Designing a nanobody against the RimM PRC barrel

The target is the PRC barrel domain of ribosome maturation factor RimM from Lawsonia intracellularis. The site spans several strands and their neighboring loops, mixing hydrophobic, polar and charged side chains. All structures and binding outcomes described here are computed predictions, and none comes from an assay.

Target sequence: SNESYLCDLLGFSVVLDNTDEVIGKLEYVSFPGGQELWSIITPEGKEVLLPAIPEFVLEVDTNAQLIRINPPKGL

Starting nanobody (VHH): QVQLQESGGGLVQAGGSLRLSCAASGFTGIFDFMGWYRQAPGKEREFVAAINKDGTEMYADSVKGRFTISRDNAKNTVYLQMNSLKPEDTAVYYCAARHKSGSDYDDYWGQGTQVTVSS

Computed backbone of the complex, before any changes:
Amino acid sequence: SNESYLCDLLGFSVVLDNTDEVIGKLEYVSFPGGQELWSIITPEGKEVLLPAIPEFVLEVDTNAQLIRINPPKGL
Amino acid sequence: QVQLQESGGGLVQAGGSLRLSCAASGFTGIFDFMGWYRQAPGKEREFVAAINKDGTEMYADSVKGRFTISRDNAKNTVYLQMNSLKPEDTAVYYCAARHKSGSDYDDYWGQGTQVTVSS
């Protein structure tokens, strides 16, 4: 159920909330422990892993195909 | 077959400490993600802490400064040091891991270990 909604988000641009810097694009969602883990791929091809919880994922704008994040330190 | 086994849970007084361990068996690689989730009775499962293959640590705000995650890749084991425990930390703690092989992703989790913090 959540997987079909999340498939609609694949390819969205992921940006930092405070700077509008583009981190990369959402490429895949996995569910270790039953919770969403987002795989974001940077322009350089590096994989950034982000637990998709409200304190990290601030906004999903489906019209702009854009996701705003406040990632943990050291991301 | 890959199995995750948690240990180290138990009963502790508020302000106390516990150290959880989670060992993987049946796996010889390095997980790209290992972490801890918890679920209290009647509540949704929530993220606690995680550590990536590159050593990057992530914490939920509710545990920041009190919990420390670490991993030992040679033993395929992740640890959660829990200090300054509060009754609100009472939950079943589940170890979770992800392995990426090419374009395939495999998710794993254990059966959980009970942590009970009494006032």
């Amino acid at each position: 159920s959540n997987e079909s909604y999340l498939c609609d988000l694949l390819g969205f641009s992921v940006v930092l909330d405070n700077t509008d810097e583009v981190i990369g694009k959402l490429e895949y969602v996995s569910f270790p422990g039953g919770q969403e883990l987002w795989s974001i791929i940077t322009p350089e091809g590096k994989e950034v892993l982000l637990p998709a919880i409200p304190e990290f994922v601030l906004e999903v704008d489906t019209n702009a195909q854009l996701i705003r994040i406040n990632p943990p330190k050291g991301l | 077959q890959v199995q995750l086994q948690e240990s180290g849970g138990g009963l502790v007084q508020a302000g106390g400490s516990l150290r959880l361990s989670c060992a993987a068996s049946g796996f010889t690689g390095i997980f790209d993600f290992m972490g801890w989730y918890r679920q209290a009775p009647g509540k949704e499962r929530e993220f606690v802490a995680a550590i990536n293959k590159d050593g990057t640590e992530m914490y939920a705000d509710s545990v920041k400064g009190r919990f420390t995650i670490s991993r030992d890749n040679a033993k395929n084991t992740v640890y959660l040091q829990m200090n300054s425990l509060k009754p609100e930390d009472t939950a079943v703690y589940y170890c979770a891991a992800r392995h990426k092989s090419g374009s395939d992703y495999d998710d794993y989790w254990g059966q959980g270990t009970q942590v009970t913090v009494s006032s």

Each round makes substitutions in the baseline, the best design so far. The first baseline is the starting nanobody, which cannot be placed on the target with confidence.

Q: What does F33M/A96D do to the starting nanobody?

A: Predicted affinity falls. Binder position 33, in CDR1, trades an aromatic ring for a flexible chain, and position 96, in CDR3, gains a negative charge. Neither design has a reliable pose, so contacts cannot explain the difference. The baseline stays.

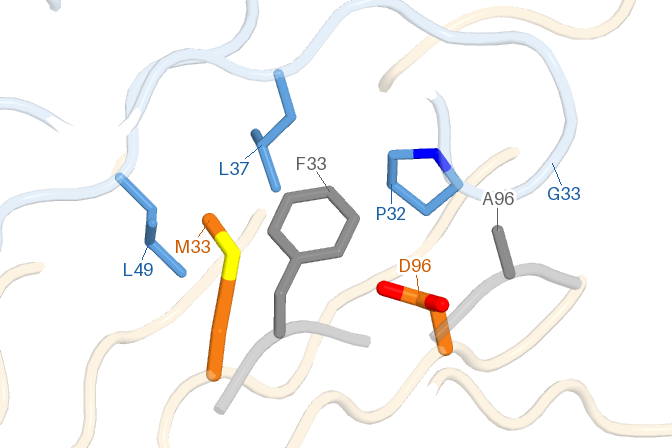
F33M/A96D with target Pro32, Gly33, Leu37 and Leu49, showing old side chains in gray, new ones in orange and target residues in blue. Throughout, dashed lines are the polar contacts of just the one model drawn; the discussion ignores those that don't recur across predictions.

Q: How does F33Y/N52L fare?

A: Predicted affinity rises sharply, and a defined interface appears. Binder Tyr33 rests against target Pro32, Leu37 and Leu49, while binder Leu52, in CDR2, also meets target Leu49. An aromatic ring and a leucine in place of polar asparagine plausibly suit this hydrophobic patch, though their contributions are not separated. Both substitutions enter the baseline.

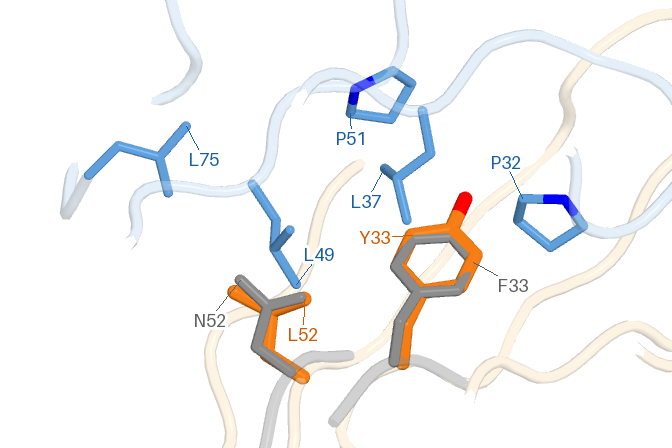
F33Y/N52L with target Pro32, Leu37, Leu49 and Pro51.

Q: What follows from L52H/Y105H?

A: The pair is computed to be strongly unfavorable. In the baseline, binder Leu52 touches target Leu49, and CDR3 Tyr105 lies against target Tyr28. The more polar histidines may serve these contacts poorly, but the variant has no dependable pose to inspect. It is dropped.

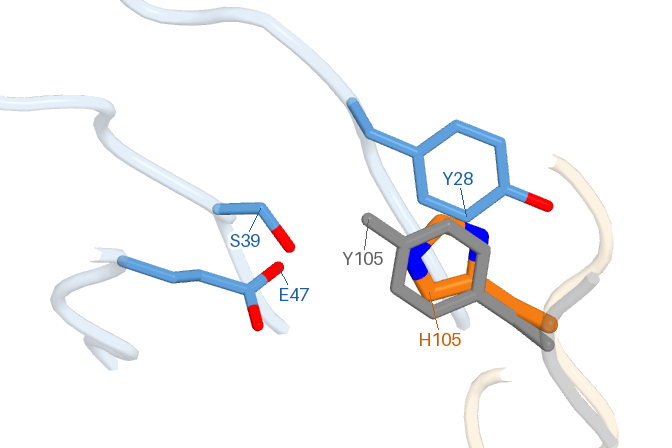
Y105H with target Tyr28, Ser39 and Glu47.

Q: What is the effect of D32Y/T56E?

A: It is expected to reduce affinity greatly, and the baseline stands. Binder Asp32, in CDR1, sits near the like-charged target Glu47, and CDR2 Thr56 grazes target Leu75. Any relief of repulsion may be outweighed by tyrosine's bulk or by a new charge beside leucine. The variant's placement is uncertain.

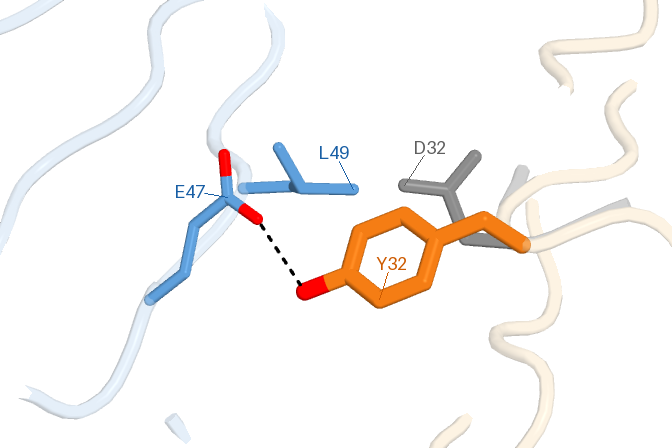
D32Y with target Glu47 and Leu49.

Q: How does Y33L/T56W compare with the baseline?

A: Predicted affinity falls steeply, and no clear binding mode remains. Leucine keeps binder position 33 hydrophobic but lacks the ring that covers target Pro32, Leu37 and Leu49. Tryptophan adds bulk where threonine only brushes target Leu75. Either could be responsible, and neither is kept.

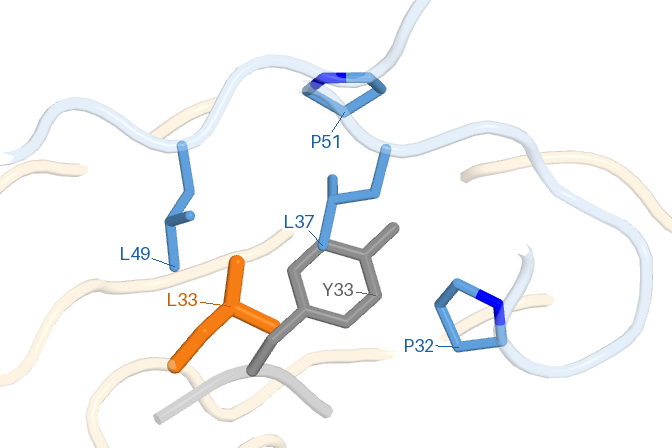
Y33L with target Pro32, Leu37, Leu49 and Pro51.

Q: What happens with D32R/M58W?

A: This is predicted to be very damaging and is discarded. Arginine could in principle pair with target Glu47, but the pose becomes unreliable. Binder Met58, in CDR2, normally fits against target Pro51 and Pro72, where a rigid tryptophan may be too large.

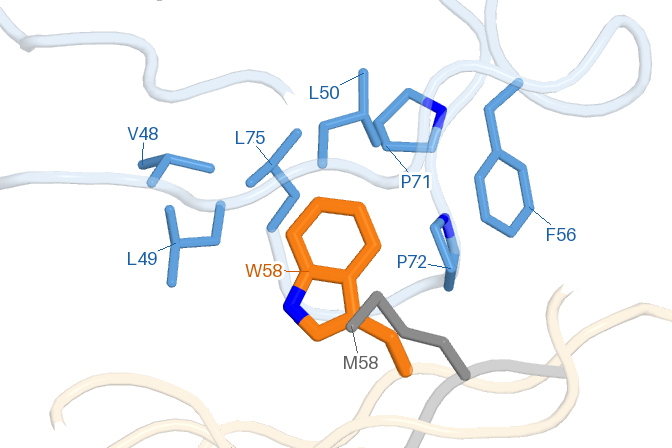
M58W with target Leu49, Phe56, Pro72 and Leu75.

Q: What about D32N/L52E?

A: Predicted affinity falls far below the baseline, which is retained. Asparagine removes a negative charge near target Glu47, but glutamate introduces one where binder Leu52 meets target Leu49. Burying a carboxylate against leucine is costly, which may explain why the variant finds no convincing pose.

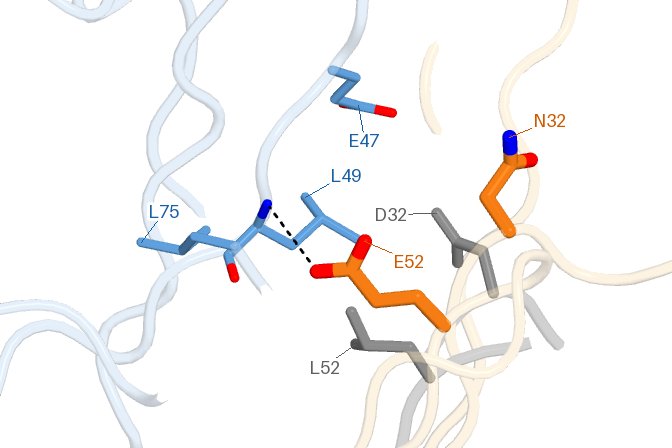
D32N/L52E with target Glu47, Leu49 and Leu75.

Q: What does A96E/D107S do in CDR3?

A: It is computed to be highly unfavorable, with no trustworthy pose, and is set aside. Binder Ala96 sits against target Pro32. Binder Asp107 lies along target Ser30, Phe31 and Pro32 and hydrogen bonds to that phenylalanine's backbone. Glutamate may crowd this loop, while serine may be too short to keep the bond.

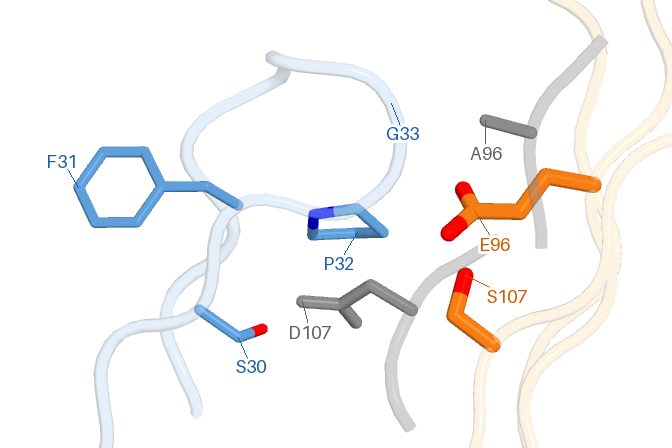
A96E/D107S with target Ser30, Phe31, Pro32 and Gly33.

Q: How does M58D/K100Y turn out?

A: The pair is expected to reduce affinity severely and is not carried forward. Aspartate puts a charge where binder Met58 meets the nonpolar rings of target Pro51 and Pro72. Tyrosine removes the positive charge of CDR3 Lys100, which rests against target Glu47. Both could contribute to the loss of a defined pose.

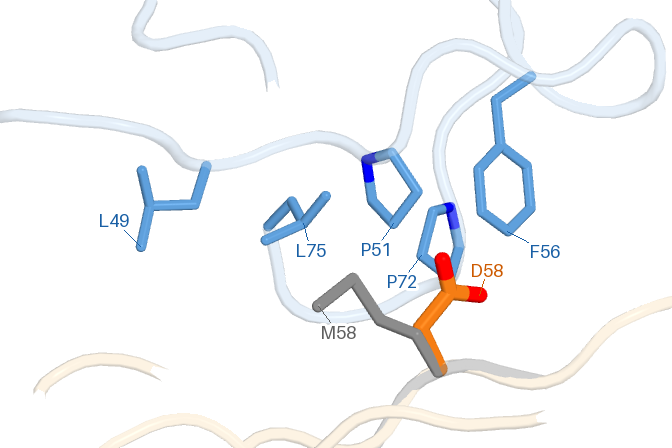
M58D, overlaid on the baseline pose, with target Pro51, Phe56 and Pro72.

Q: What comes of Y33T/Y59W?

A: Predicted affinity falls a long way, leaving the baseline unchanged and the variant's position unresolved. Threonine is probably too small to replace binder Tyr33 across the hydrophobic patch. CDR2 Tyr59 only skims target Phe56, and the effect of enlarging it cannot be judged separately.

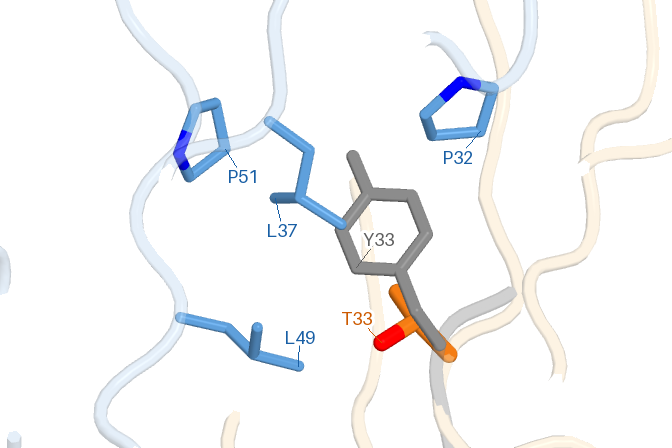
Y33T, overlaid on the baseline pose, with target Pro32, Leu37 and Leu49.

Q: What is the result of D104S/Y105R?

A: The pair is predicted to be advantageous and joins the baseline. Binder Arg105 keeps the contact that tyrosine makes with target Tyr28 and adds a salt bridge to target Glu47. Its long chain and charged tip seem well matched to these neighbors. Binder position 104, also in CDR3, has no consistent target contact before or after, though losing its negative charge might help. Nearby, binder Arg98 gains packing against target Ser30.

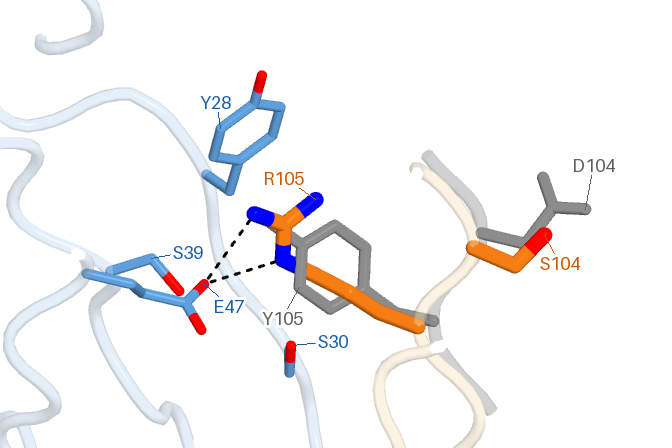
D104S/Y105R with target Tyr28, Ser30, Ser39 and Glu47.

Q: What if Y33F/R105Y restores two starting residues?

A: Predicted affinity falls, though a defined pose remains. Binder Phe33 touches target Pro32 and Leu37 but does not reach Leu49. Binder Tyr105 still meets target Tyr28, with a hydrogen bond replacing the salt bridge to target Glu47, and binder Lys100 loses contact with that glutamate. These losses plausibly add up. The baseline keeps Tyr33 and Arg105.

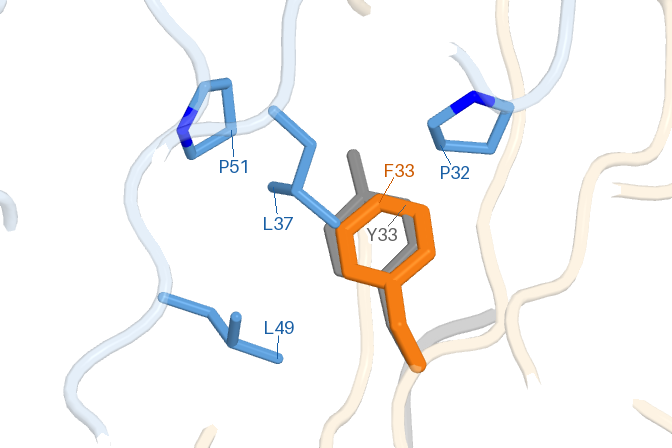
Y33F with target Pro32, Leu37, Leu49 and Pro51.

Q: How does the design respond to Y33D/L52M?

A: The change is computed to be very unfavorable and is rejected. Methionine preserves the nonpolar character facing target Leu49, whereas aspartate swaps the ring of binder Tyr33 for a charge in hydrophobic surroundings. Aspartate looks the more disruptive chemically, but the paired substitutions and uncertain pose leave this open.

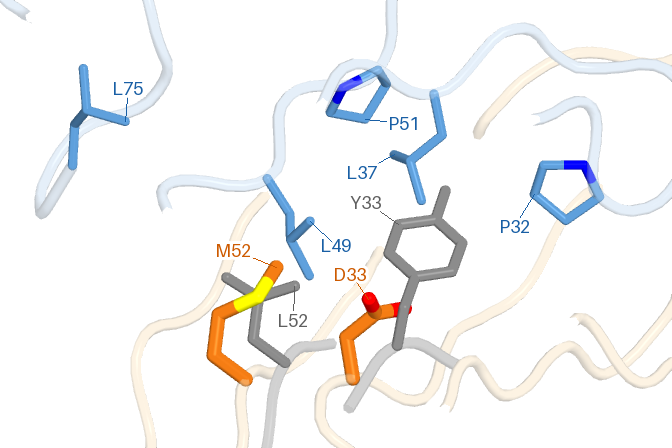
Y33D/L52M with target Pro32, Leu37, Leu49 and Leu75.

Q: And Y33D/A96T?

A: Predicted affinity again falls sharply, with no reliable placement, so the baseline holds. Binder Tyr33 and Ala96 both contact target Pro32. A charge at one position and a branched side chain at the other may spoil the fit around that proline.

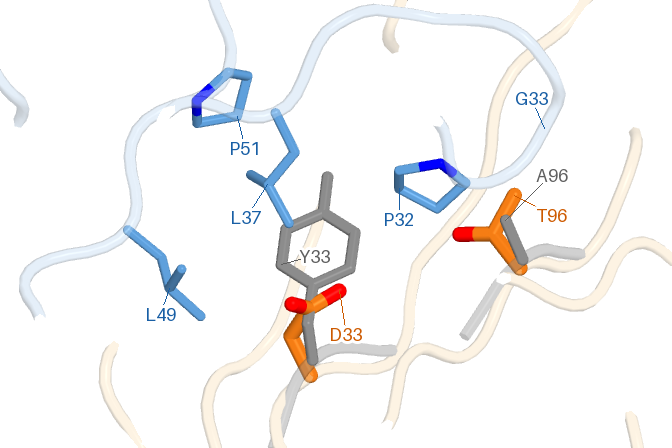
Y33D/A96T, overlaid on the baseline pose, with target Pro32, Gly33 and Leu37.

Q: What does F31L/R98H do?

A: It is expected to enhance affinity and becomes the baseline. Binder Arg98, in CDR3, hydrogen bonds to target Ser30 and Ser39, touches target Leu49 and forms a salt bridge with target Glu47. Histidine keeps the Ser30 bond and the Leu49 contact, gives up the salt bridge and reaches target Leu37. Binder position 31, in CDR1, makes no lasting contact in either form, though an indirect effect is possible.

Elsewhere, binder Arg105 gains a hydrogen bond to target Ser39, and framework Tyr37 settles against target Pro32 and Gly33. Binder Lys100 and Asp107 lose their contacts with target Glu47 and Ser30, respectively. The compact histidine may let the interface settle into a better fit.

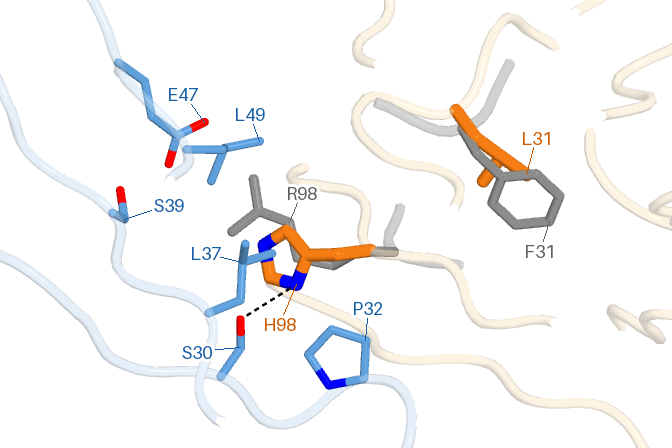
F31L/R98H with target Ser30, Leu37, Ser39, Glu47 and Leu49.

Q: Where does L52Y/H98V lead?

A: It is predicted to be severely damaging and is not adopted. Valine cannot make the side-chain hydrogen bond from binder His98 to target Ser30, and tyrosine may be too bulky where binder Leu52 meets target Leu49. No credible pose is available to check either idea.

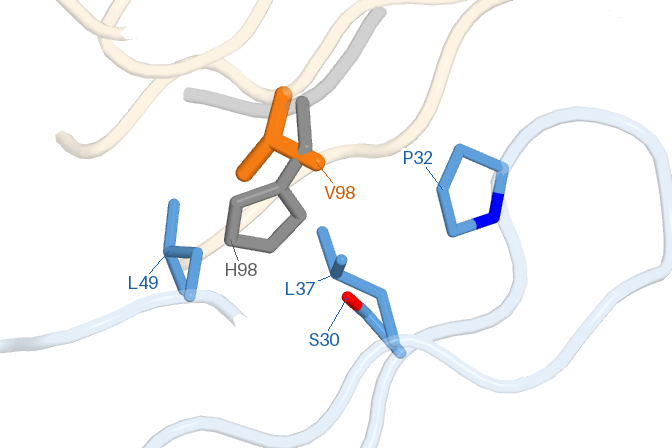
H98V with target Ser30, Pro32, Leu37 and Leu49.

Q: How does D32R/H98L fare?

A: Predicted affinity falls greatly, even though binder Arg32 turns a like-charge pairing with target Glu47 into a salt bridge. Binder Leu98 touches target Leu49 but loses histidine's bond to target Ser30 and its contact with target Leu37. Binder Arg105 also loses its bond to target Ser39. The new charge pair apparently cannot make up for these losses, and the baseline stays.

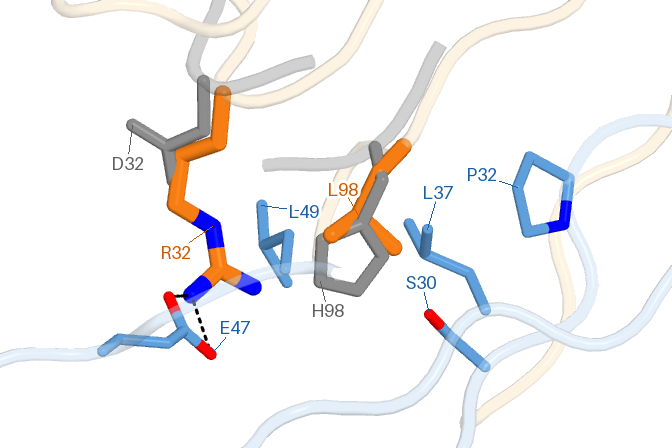
D32R/H98L with target Ser30, Leu37, Glu47 and Leu49.

Q: What happens with M58L/D107Y?

A: The pair is computed to be strongly unfavorable, leaves the pose undetermined and is dropped. Binder Met58 lies against target Pro51, Phe56 and Pro72, which branched leucine may fit less well. Replacing binder Asp107 with a large ring probably breaks its hydrogen bond to the backbone of target Phe31.

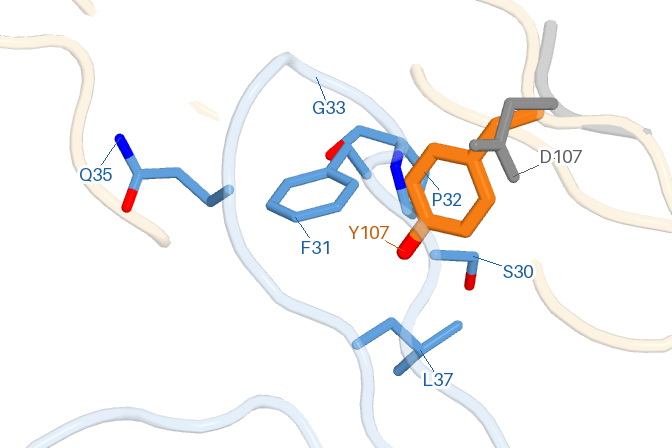
D107Y, overlaid on the baseline pose, with target Ser30, Phe31 and Pro32.

The best design overall carries F31L/F33Y/N52L/R98H/D104S/Y105R. Its predicted affinity is far above that of the start, and its interface is modelled with confidence.

Final sequence: QVQLQESGGGLVQAGGSLRLSCAASGFTGILDYMGWYRQAPGKEREFVAAILKDGTEMYADSVKGRFTISRDNAKNTVYLQMNSLKPEDTAVYYCAAHHKSGSSRDDYWGQGTQVTVSS

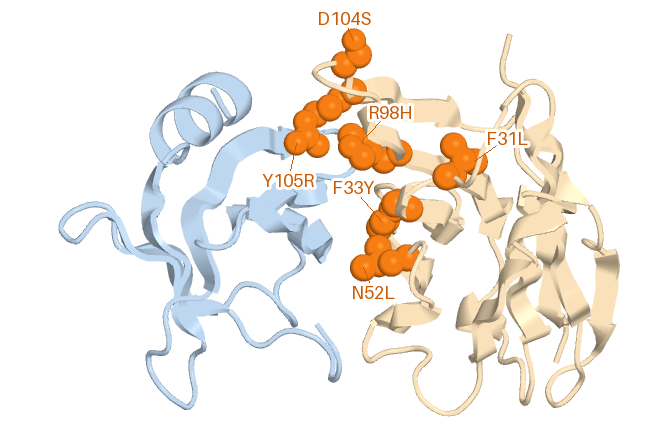
The final complex, with the target pale blue, the binder pale orange and side chains that differ from the start as orange spheres.

The predictions favor a binder that covers the hydrophobic surface formed by target Pro32, Leu37, Leu49 and Pro51. On the binder, that suggests an aromatic ring at 33, preferably tyrosine, leucine at 52, a small alanine at 96, and flexible methionine at 58, reaching target Phe56 and Pro72. The framework takes part too: binder Tyr37 and Arg45 meet the target loop around Gly33, binder Phe47 covers target Pro51 and Ile53, and binder Asp61 makes a backbone hydrogen bond with target Glu55 despite their like charges.

The favored polar contacts run from binder His98 to target Ser30, from binder Arg105 to target Ser39 and Glu47, and from binder Asp107 to the backbone of target Phe31. The predictions argue against acidic residues at binder positions 33, 52, 58 and 96, nonaromatic residues at 33, and purely aliphatic ones at 98. Binder Asp32 remains close to target Glu47, yet every variant that replaces it has much lower predicted affinity. Because all substitutions come in pairs, each preference for a single position is an inference.